# Reading a minibinder's interface with a Nudix hydrolase domain

The starting design is a 69-residue minibinder, an N-terminal loop followed by two helices, modelled against a Nudix hydrolase domain-containing protein from Nocardia.

Target: MSTSMYDEVLPRGERDGFGLRVGAIIDRGGEVLLLEVNSTGPIRLTHKLPGATVGPGESVAAALVRGVREETGLTVTGIRHHVGDFDYLSPAGKPVRRLHFAVEVKATGPILLSAHAGYLWVSLDRELRVTPSIRGILTAYKDLAATE

Starting design: MSYSYSYLSDEELKFYLEEDIKLNEKVEKELEKKKGKPEFNKRIYEFVKRMKKSNEEMLKEAEERIKKR

Predicted complex (target, then binder):
Amino acid sequence: MSTSMYDEVLPRGERDGFGLRVGAIIDRGGEVLLLEVNSTGPIRLTHKLPGATVGPGESVAAALVRGVREETGLTVTGIRHHVGDFDYLSPAGKPVRRLHFAVEVKATGPILLSAHAGYLWVSLDRELRVTPSIRGILTAYKDLAATE
Amino acid sequence: MSYSYSYLSDEELKFYLEEDIKLNEKVEKELEKKKGKPEFNKRIYEFVKRMKKSNEEMLKEAEERIKKR
């Protein structure tokens, strides 16, 4: 049965009380795309993976395609694999489960931002200024890529 | 937990944890007001309490590392 492998893996957020979000790892020759978050707090700029909130009735795949398109202008052409997930509270105090996938894109540019301060293509061998949760996802991706 | 904090100073980590604990406490209080009512979500309440406990443990560890320097 393969109608949607992610529909069988994913809990329904409303039934568990968690909202669902997705994040995309886009790899260009060993570099991963990160977006710069606008921040004015005492913590300097933080980076994140492109993504989206999964809407009512929307599949994980559809949310990835839409979110990457909206945030980066890139066109997702496939999902390579699931990387990892984490749970958190949004700034508004809402519980969220965020699911992460390595994806394929038609082309790695041009990047067209709509809501973020900027972007970076970064090597995972460098120090990254990301939250501990995002760093864990990137470490998991790096480990998976090493077995290719 | 040694791997996830190599790029943050202990002072930066402490700041993140203190802010997260403040959020945990705010959400916990809001949920406690709903105990006994239909809108109370026990799973979310227990999740928030676990997060707070974990954050407090990590904060204590970060503070101990700062103190040793």
């Amino acid at each position: 049965m393969s109608t949607s492998m992610y529909d069988e893996v994913l809990p329904r957020g409303e039934r568990d009380g968690f909202g669902l979000r997705v994040g995309a790892i886009i790899d260009r020759g060993g570099e991963v795309l990160l977006l710069e978050v606008n921040s004015t707090g005492p913590i300097r700029l933080t980076h994140k993976l492109p993504g989206a909130t999964v809407g009512p009735g929307e599949s994980v795949a559809a949310a990835l395609v839409r979110g990457v398109r909206e945030e980066t202008g890139l066109t997702v052409t496939g999902i390579r694999h699931h990387v990892g997930d984490f749970d958190y509270l949004s700034p508004a105090g809402k519980p969220v489960r965020r699911l992460h996938f390595a994806v394929e894109v038609k082309a790695t540019g041009p990047i067209l931002l709509s809501a973020h301060a900027g972007y970076l293509w970064v090597s995972l061998d460098r120090e990254l200024r990301v939250t501990p949760s995002i760093r864990g996802i990137l470490t998991a991706y790096k480990d998976l890529a090493a077995t290719e | 937990m040694s791997y996830s904090y190599s790029y943050l100073s202990d002072e930066e980590l402490k700041f993140y944890l203190e802010e997260d604990i403040k959020l945990n406490e705010k959400v916990e209080k809001e949920l406690e007001k709903k105990k006994g009512k239909p809108e109370f979500n026990k799973r979310i309440y227990e999740f928030v309490k676990r997060m707070k406990k974990s954050n407090e443990e990590m904060l204590k560890e970060a503070e101990e590392r700062i103190k040793k320097r």

The binder's loop lies along the target helix bearing Pro132 and Arg135. Its first helix runs past the target's Pro42, Ile43 and Leu89, while its second covers the target's Phe18 and the strand from Asp87 to Leu89.

All structures and outcomes here reflect how a prediction model sees the interface, and none is a laboratory measurement. Each round edits the best design so far, called the parent.

## Round 1: serine 4 to aspartate, arginine 43 to lysine

Problem: What follows from editing the binder's loop and second helix together?

Solution: The result is a better predicted binder and becomes the parent. Ser4 only grazes the target's Pro132 and Arg135, whereas Asp4 forms a salt bridge with Arg135 and hydrogen bonds to Thr139 and, backbone to backbone, Pro132. Lys43 gives up arginine's salt bridge to the target's Asp16. The binder also repositions, its Tyr3 and Tyr7 gaining contacts. Charge pairing at Asp4 plausibly helps, but neither edit is tested alone.

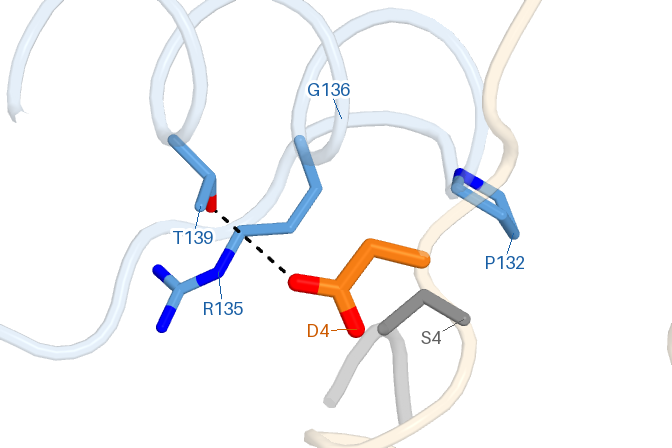
Serine 4 (gray, old) to aspartate (orange, new), with the target's Pro132, Arg135, Gly136 and Thr139 (blue). Only one of the repeated predictions is pictured each time, with dashes for its possible hydrogen bonds; the text counts only contacts that most of the models share.

## Round 2: valine 27 to alanine

Problem: Does a smaller side chain here in the first helix matter?

Solution: Predicted binding is about level, so the parent stays. Alanine keeps valine's contact with the target's Leu89 but not Gly93. Elsewhere, the binder's Leu23 reaches the target's Pro91, while its Glu12 loses a salt bridge to the target's Arg129.

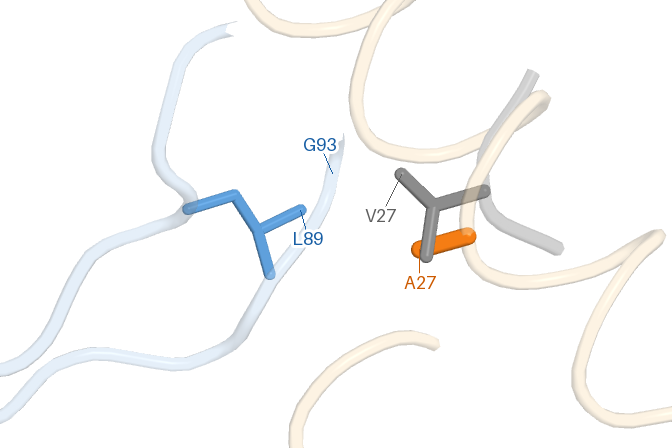
Valine 27 to alanine, beside the target's Leu89 and Gly93.

## Round 3: asparagine 24 to methionine

Problem: How does a longer, nonpolar residue fare in the first helix?

Solution: It makes a far poorer predicted binder and is dropped. Asn24 only brushes the target's Leu89. The variant cannot be placed reliably, so contacts offer no explanation.

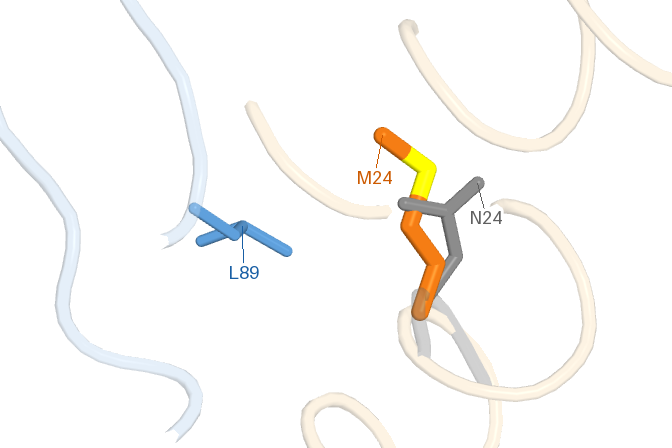
Asparagine 24 to methionine, overlaid on the parent's pose near the target's Leu89.

## Round 4: lysine 43 to histidine

Problem: What does a shorter, mostly uncharged side chain do in the second helix?

Solution: The prediction hardly moves, and lysine stays. Lys43 has no lasting partner and histidine merely skims the target's Asp16, so neither seems to contribute much.

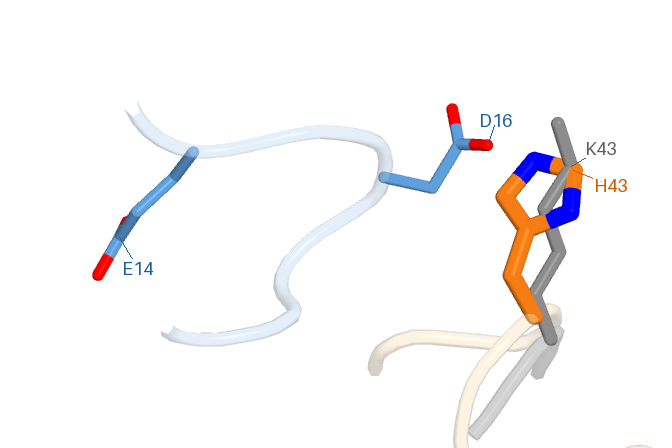
Lysine 43 to histidine, near the target's Glu14 and Asp16.

## Round 5: isoleucine 44 to leucine

Problem: Are these isomers interchangeable in the second helix?

Solution: Leucine gives a poorer predicted binder and is not kept. Ile44 rests against the target's Gly17, Phe18 and Pro95. Its branching may suit that surface, though the variant's placement is too uncertain to tell.

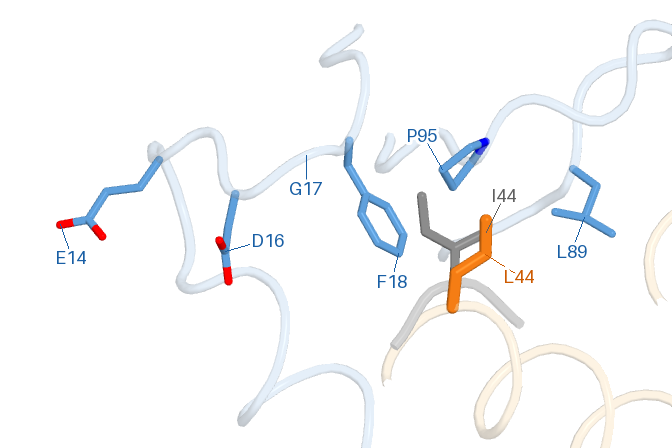
Isoleucine 44 to leucine, with target residues including Gly17, Phe18 and Pro95.

## Round 6: phenylalanine 47 to tryptophan

Problem: What happens when this ring in the second helix grows?

Solution: A better predicted binder emerges and becomes the parent. Tryptophan keeps phenylalanine's contacts with the target's Phe18, Asp87, Tyr88 and Leu89 and extends to Pro95. Its broader ring probably covers this largely nonpolar patch more fully.

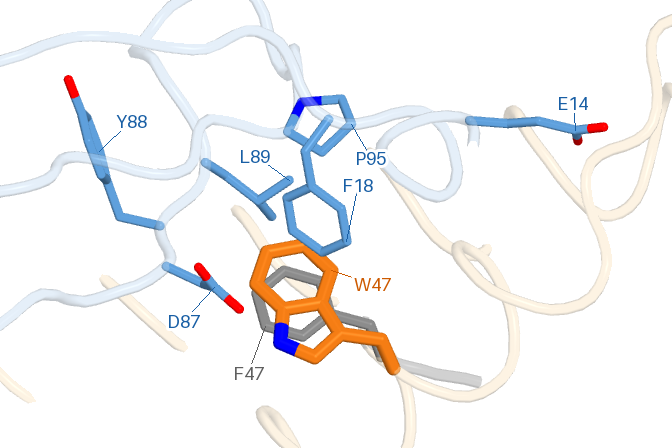
Phenylalanine 47 to tryptophan, with target residues including Phe18, Tyr88, Leu89 and Pro95.

## Round 7: tyrosine 7 to tryptophan

Problem: How does a larger ring fare in the N-terminal loop?

Solution: This is a much poorer predicted binder, so tyrosine stays. Tyr7 hydrogen bonds to the target's Val130 backbone and lies against Pro132 and Arg135. Tryptophan touches Val130 and Arg135 but loses that bond and Pro132. The binder's Asp4 also releases the target's Thr139, suggesting a disturbed loop.

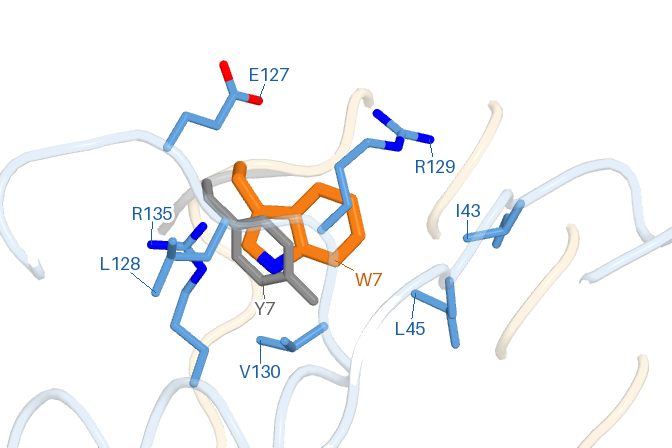
Tyrosine 7 to tryptophan, with target residues including Arg129, Val130 and Arg135.

## Round 8: valine 48 to isoleucine

Problem: What does one extra carbon do in the second helix?

Solution: It yields a far poorer predicted binder and is discarded. Val48 sits against the target's Leu89. Crowding is conceivable, but without a trustworthy pose for the variant the cause is unknown.

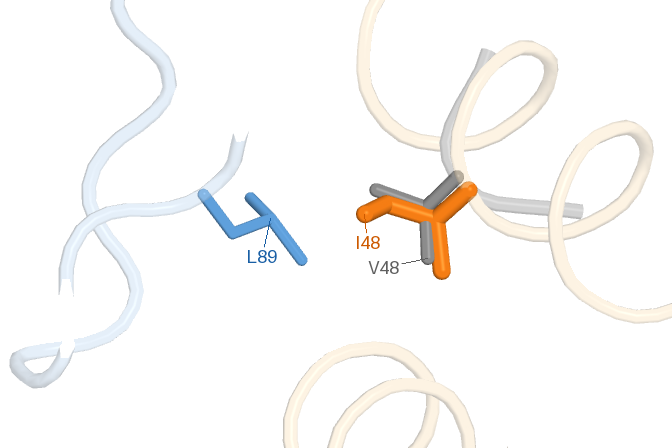
Valine 48 to isoleucine, overlaid on the parent's pose beside the target's Leu89.

## Round 9: tryptophan 47 to methionine

Problem: Can a flexible nonpolar chain replace this second-helix ring?

Solution: The variant is a poorer predicted binder, and tryptophan remains. Methionine keeps the target's Phe18 but loses Asp87, Tyr88, Leu89 and Pro95. Although the binder's Met51 picks up the target's Tyr88, a slim chain apparently covers too little.

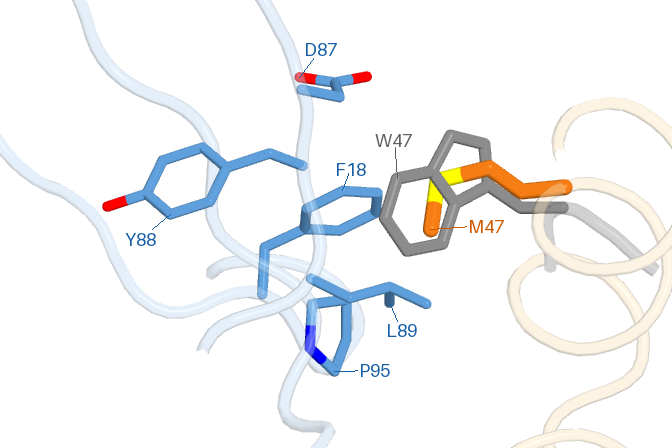
Tryptophan 47 to methionine, with the target's Phe18, Asp87, Tyr88, Leu89 and Pro95.

## Round 10: isoleucine 44 to leucine

Problem: How does this edit fare with Trp47 now in the same helix?

Solution: Again it is a poorer predicted binder and is set aside. Both isomers touch the target's Phe18 and Pro95, but the binder moves. Its Tyr3 loses a backbone bond to the target's Asp87, and its Asp4 loosens from the target's Pro132 and Arg135. Shape here may influence how the whole binder sits.

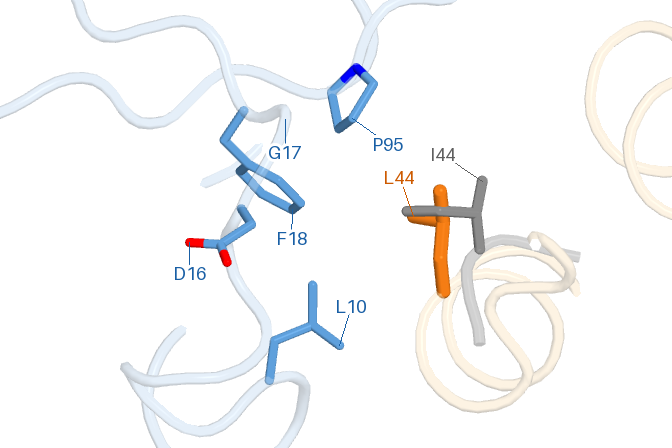
Isoleucine 44 to leucine, with target residues including Phe18 and Pro95.

## Round 11: tyrosine 3 to phenylalanine

Problem: What does removing this hydroxyl from the N-terminal loop do?

Solution: It produces a better predicted binder, the new parent. The ring stays against the target's Pro132 and Ser133, trading a hydrogen bond to the Asp87 backbone for contact with Phe86. Nonpolar contact seems worth more here than that bond.

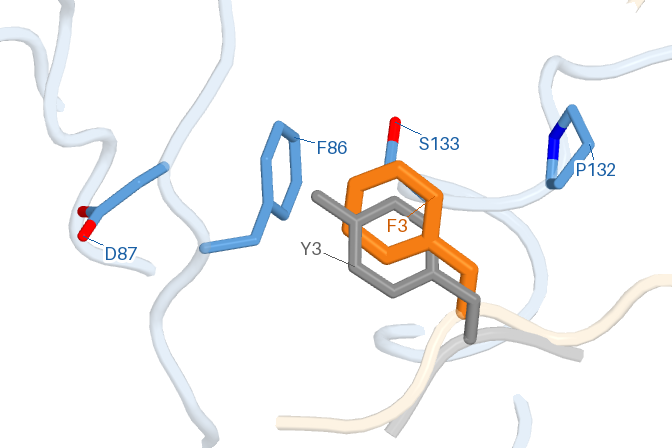
Tyrosine 3 to phenylalanine, with the target's Phe86, Asp87, Pro132 and Ser133.

## Round 12: tyrosine 7 to tryptophan

Problem: What does this edit do now that the loop carries Phe3?

Solution: The design is once more a far poorer predicted binder and is dropped. Tryptophan meets the target's Arg129 and keeps a backbone bond to Val130, but loses tyrosine's bond to Thr131 and contacts with Pro132 and Arg135. The binder's Met1 and Phe3 also shed contacts, so bulk may be displacing the loop.

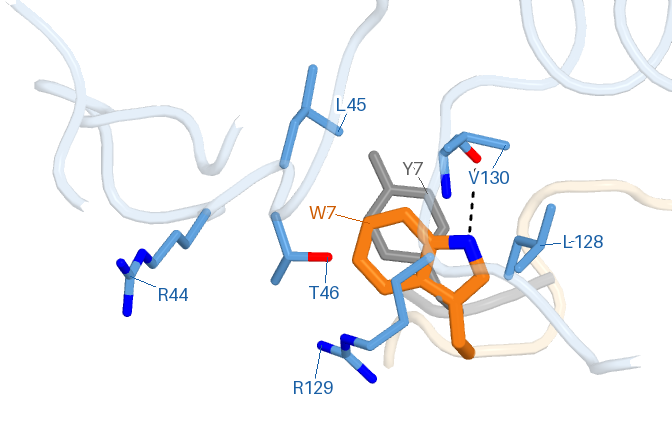
Tyrosine 7 to tryptophan, with the parent overlaid on the new pose near target residues including Arg129 and Val130.

## Round 13: lysine 34 to methionine

Problem: Does removing this charge late in the first helix matter?

Solution: The edit makes a much poorer predicted binder, so lysine stays. Neither residue holds a stable contact with the target, yet the binder's Met1, Phe3 and Val48 lose their respective contacts with the target's Gly84, Phe86 and Leu89. The contacts do not reveal why.

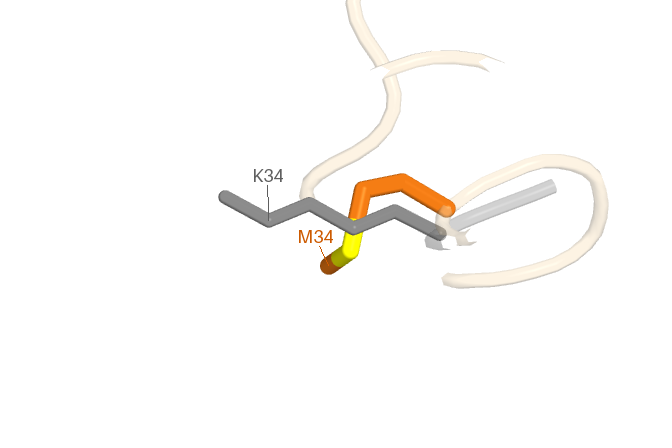
Lysine 34 to methionine, with no target residue close enough to draw.

## Round 14: asparagine 41 to aspartate

Problem: What does a negative charge do in the loop between the helices?

Solution: A poorer predicted binder results and is not kept. Asn41 lightly touches the target's Asp16 and Gly17, while aspartate keeps no regular contact. Repulsion from Asp16 is a plausible reason.

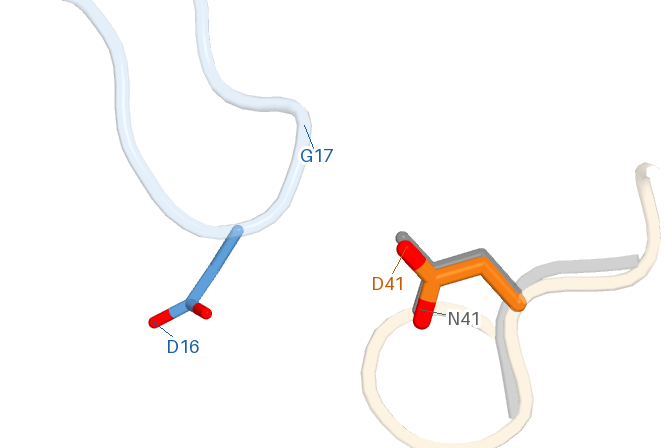
Asparagine 41 to aspartate, near the target's Asp16 and Gly17.

## Round 15: phenylalanine 15 to tyrosine

Problem: What does an added hydroxyl do in the first helix?

Solution: Predicted binding is essentially unchanged, and the parent stands. Either ring lies against the target's Pro42 and Ile43, and the hydroxyl finds no partner on the target. The binder's Met1 slips off the target's Gly84.

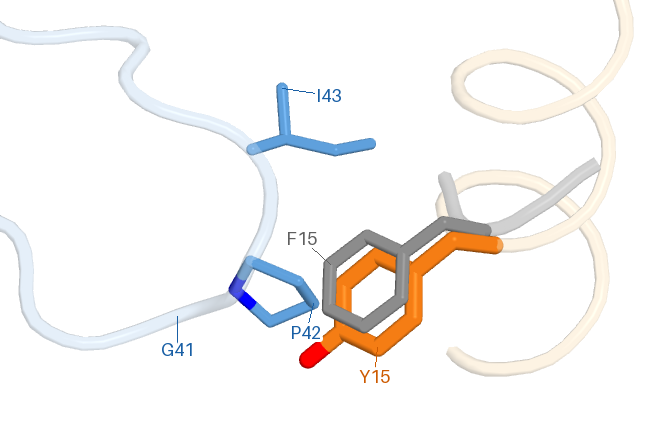
Phenylalanine 15 to tyrosine, beside the target's Gly41, Pro42 and Ile43.

## Round 16: tyrosine 7 to tryptophan, phenylalanine 15 to tyrosine

Problem: How do these loop and helix edits behave together?

Solution: The pair makes a far poorer predicted binder, and neither is kept. Tyr15 preserves contact with the target's Pro42 and Ile43. Trp7 spreads across the target from Glu127 to Arg135 but lacks tyrosine's backbone bonds, and the binder's Met1 and Asp4 lose contacts. The separate rounds point to tryptophan as the likely cause.

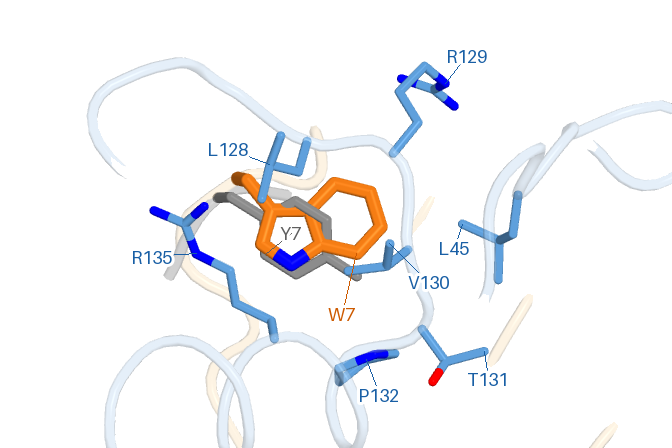
Tyrosine 7 to tryptophan, with target residues including Val130, Thr131, Pro132 and Arg135.

## Round 17: asparagine 24 to glutamine

Problem: What about lengthening this first-helix residue while keeping its amide?

Solution: It is a comparable predicted binder, so asparagine stays. Both amides just graze the target's Leu89, though the binder's Val48 and Met51 lose touch with it. Set beside methionine, this hints that polarity matters more than length.

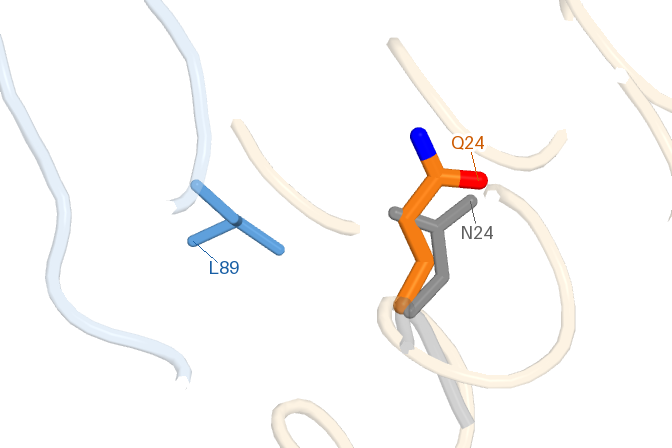
Asparagine 24 to glutamine, near the target's Leu89.

## Round 18: phenylalanine 15 to leucine

Problem: What happens when this first-helix ring becomes a branched chain?

Solution: Leucine gives a better predicted binder and is carried forward. It keeps the target's Ile43 and gives up Pro42, which the binder's Glu19 now reaches. The binder's Leu8 also meets Ile43, while its Tyr7 loses the bond to the target's Thr131. A smaller residue may let its neighbours settle closer.

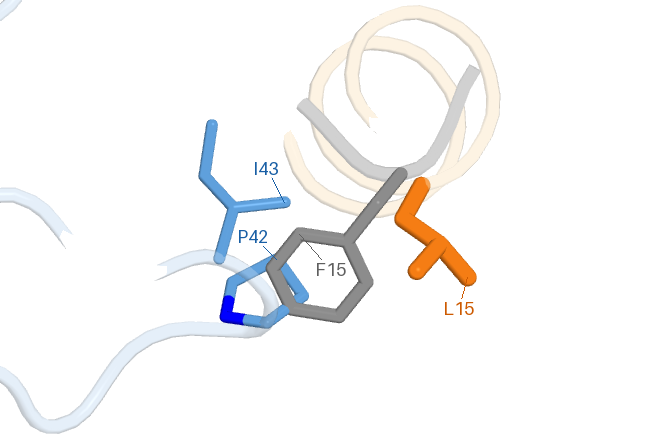
Phenylalanine 15 to leucine, beside the target's Pro42 and Ile43.

## Round 19: glutamate 12 to glutamine, tryptophan 47 to threonine

Problem: What follows from neutralizing a first-helix charge and shrinking a second-helix residue?

Solution: This is a much poorer predicted binder, and the parent stays. Gln12 keeps the target's Ile43 but loses the salt bridge to Arg129. Of tryptophan's patch, Thr47 retains only the target's Phe18. The binder's Met51 gains the target's Asp87 and Tyr88, but its loop loses contacts with the target's Pro132. The two edits' effects cannot be separated.

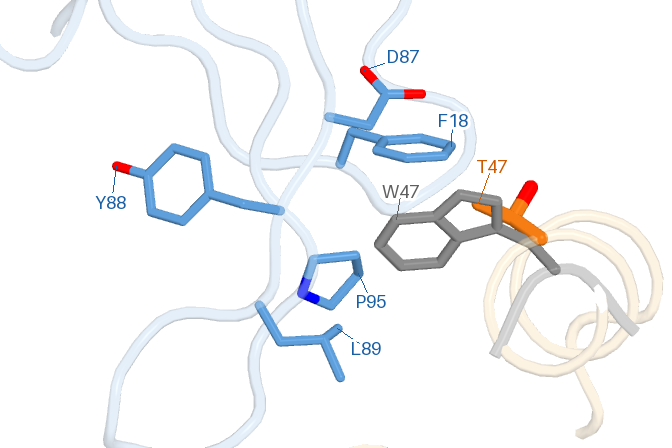
Tryptophan 47 to threonine, with the target's Phe18, Asp87, Tyr88, Leu89 and Pro95.

## The resulting design

The best design comes from round 18 and carries Phe3, Asp4, Leu15, Lys43 and Trp47. It is a far better predicted binder than the start, with a confidently modelled interface.

Final design: MSFDYSYLSDEELKLYLEEDIKLNEKVEKELEKKKGKPEFNKKIYEWVKRMKKSNEEMLKEAEERIKKR

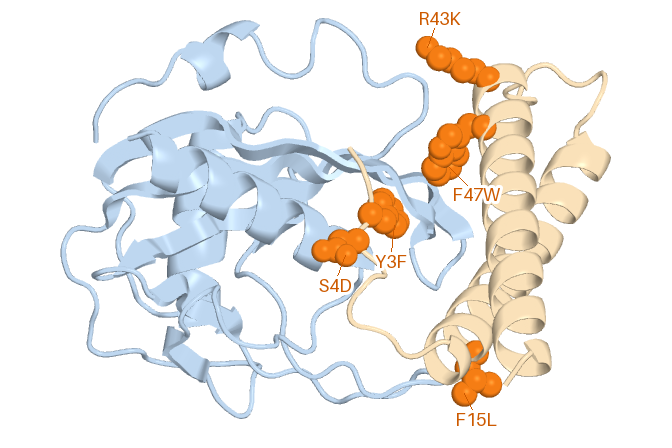
The final complex, target pale blue and binder pale orange, with side chains that differ from the start as orange spheres.

## What this target wants

In the binder's loop, the predictions favor phenylalanine at 3 against the target's Phe86, and tyrosine at 7 bonding to the target's Val130 backbone. Aspartate at 4 pairs with the target's Arg135, though it is never tested alone.

In the helices, they favor a broad tryptophan at 47 over the target's Phe18, Leu89 and Pro95, flanked by isoleucine at 44 and valine at 48. Leucine at 15 suits the target's Ile43, and glutamate at 12 supplies a salt bridge to the target's Arg129. Binder positions 27 and 43 tolerate the smaller residues tried.

The predictions disfavor tryptophan at binder position 7, methionine at 24 or 34, aspartate at 41, leucine at 44, a slimmer residue at 47 and isoleucine at 48.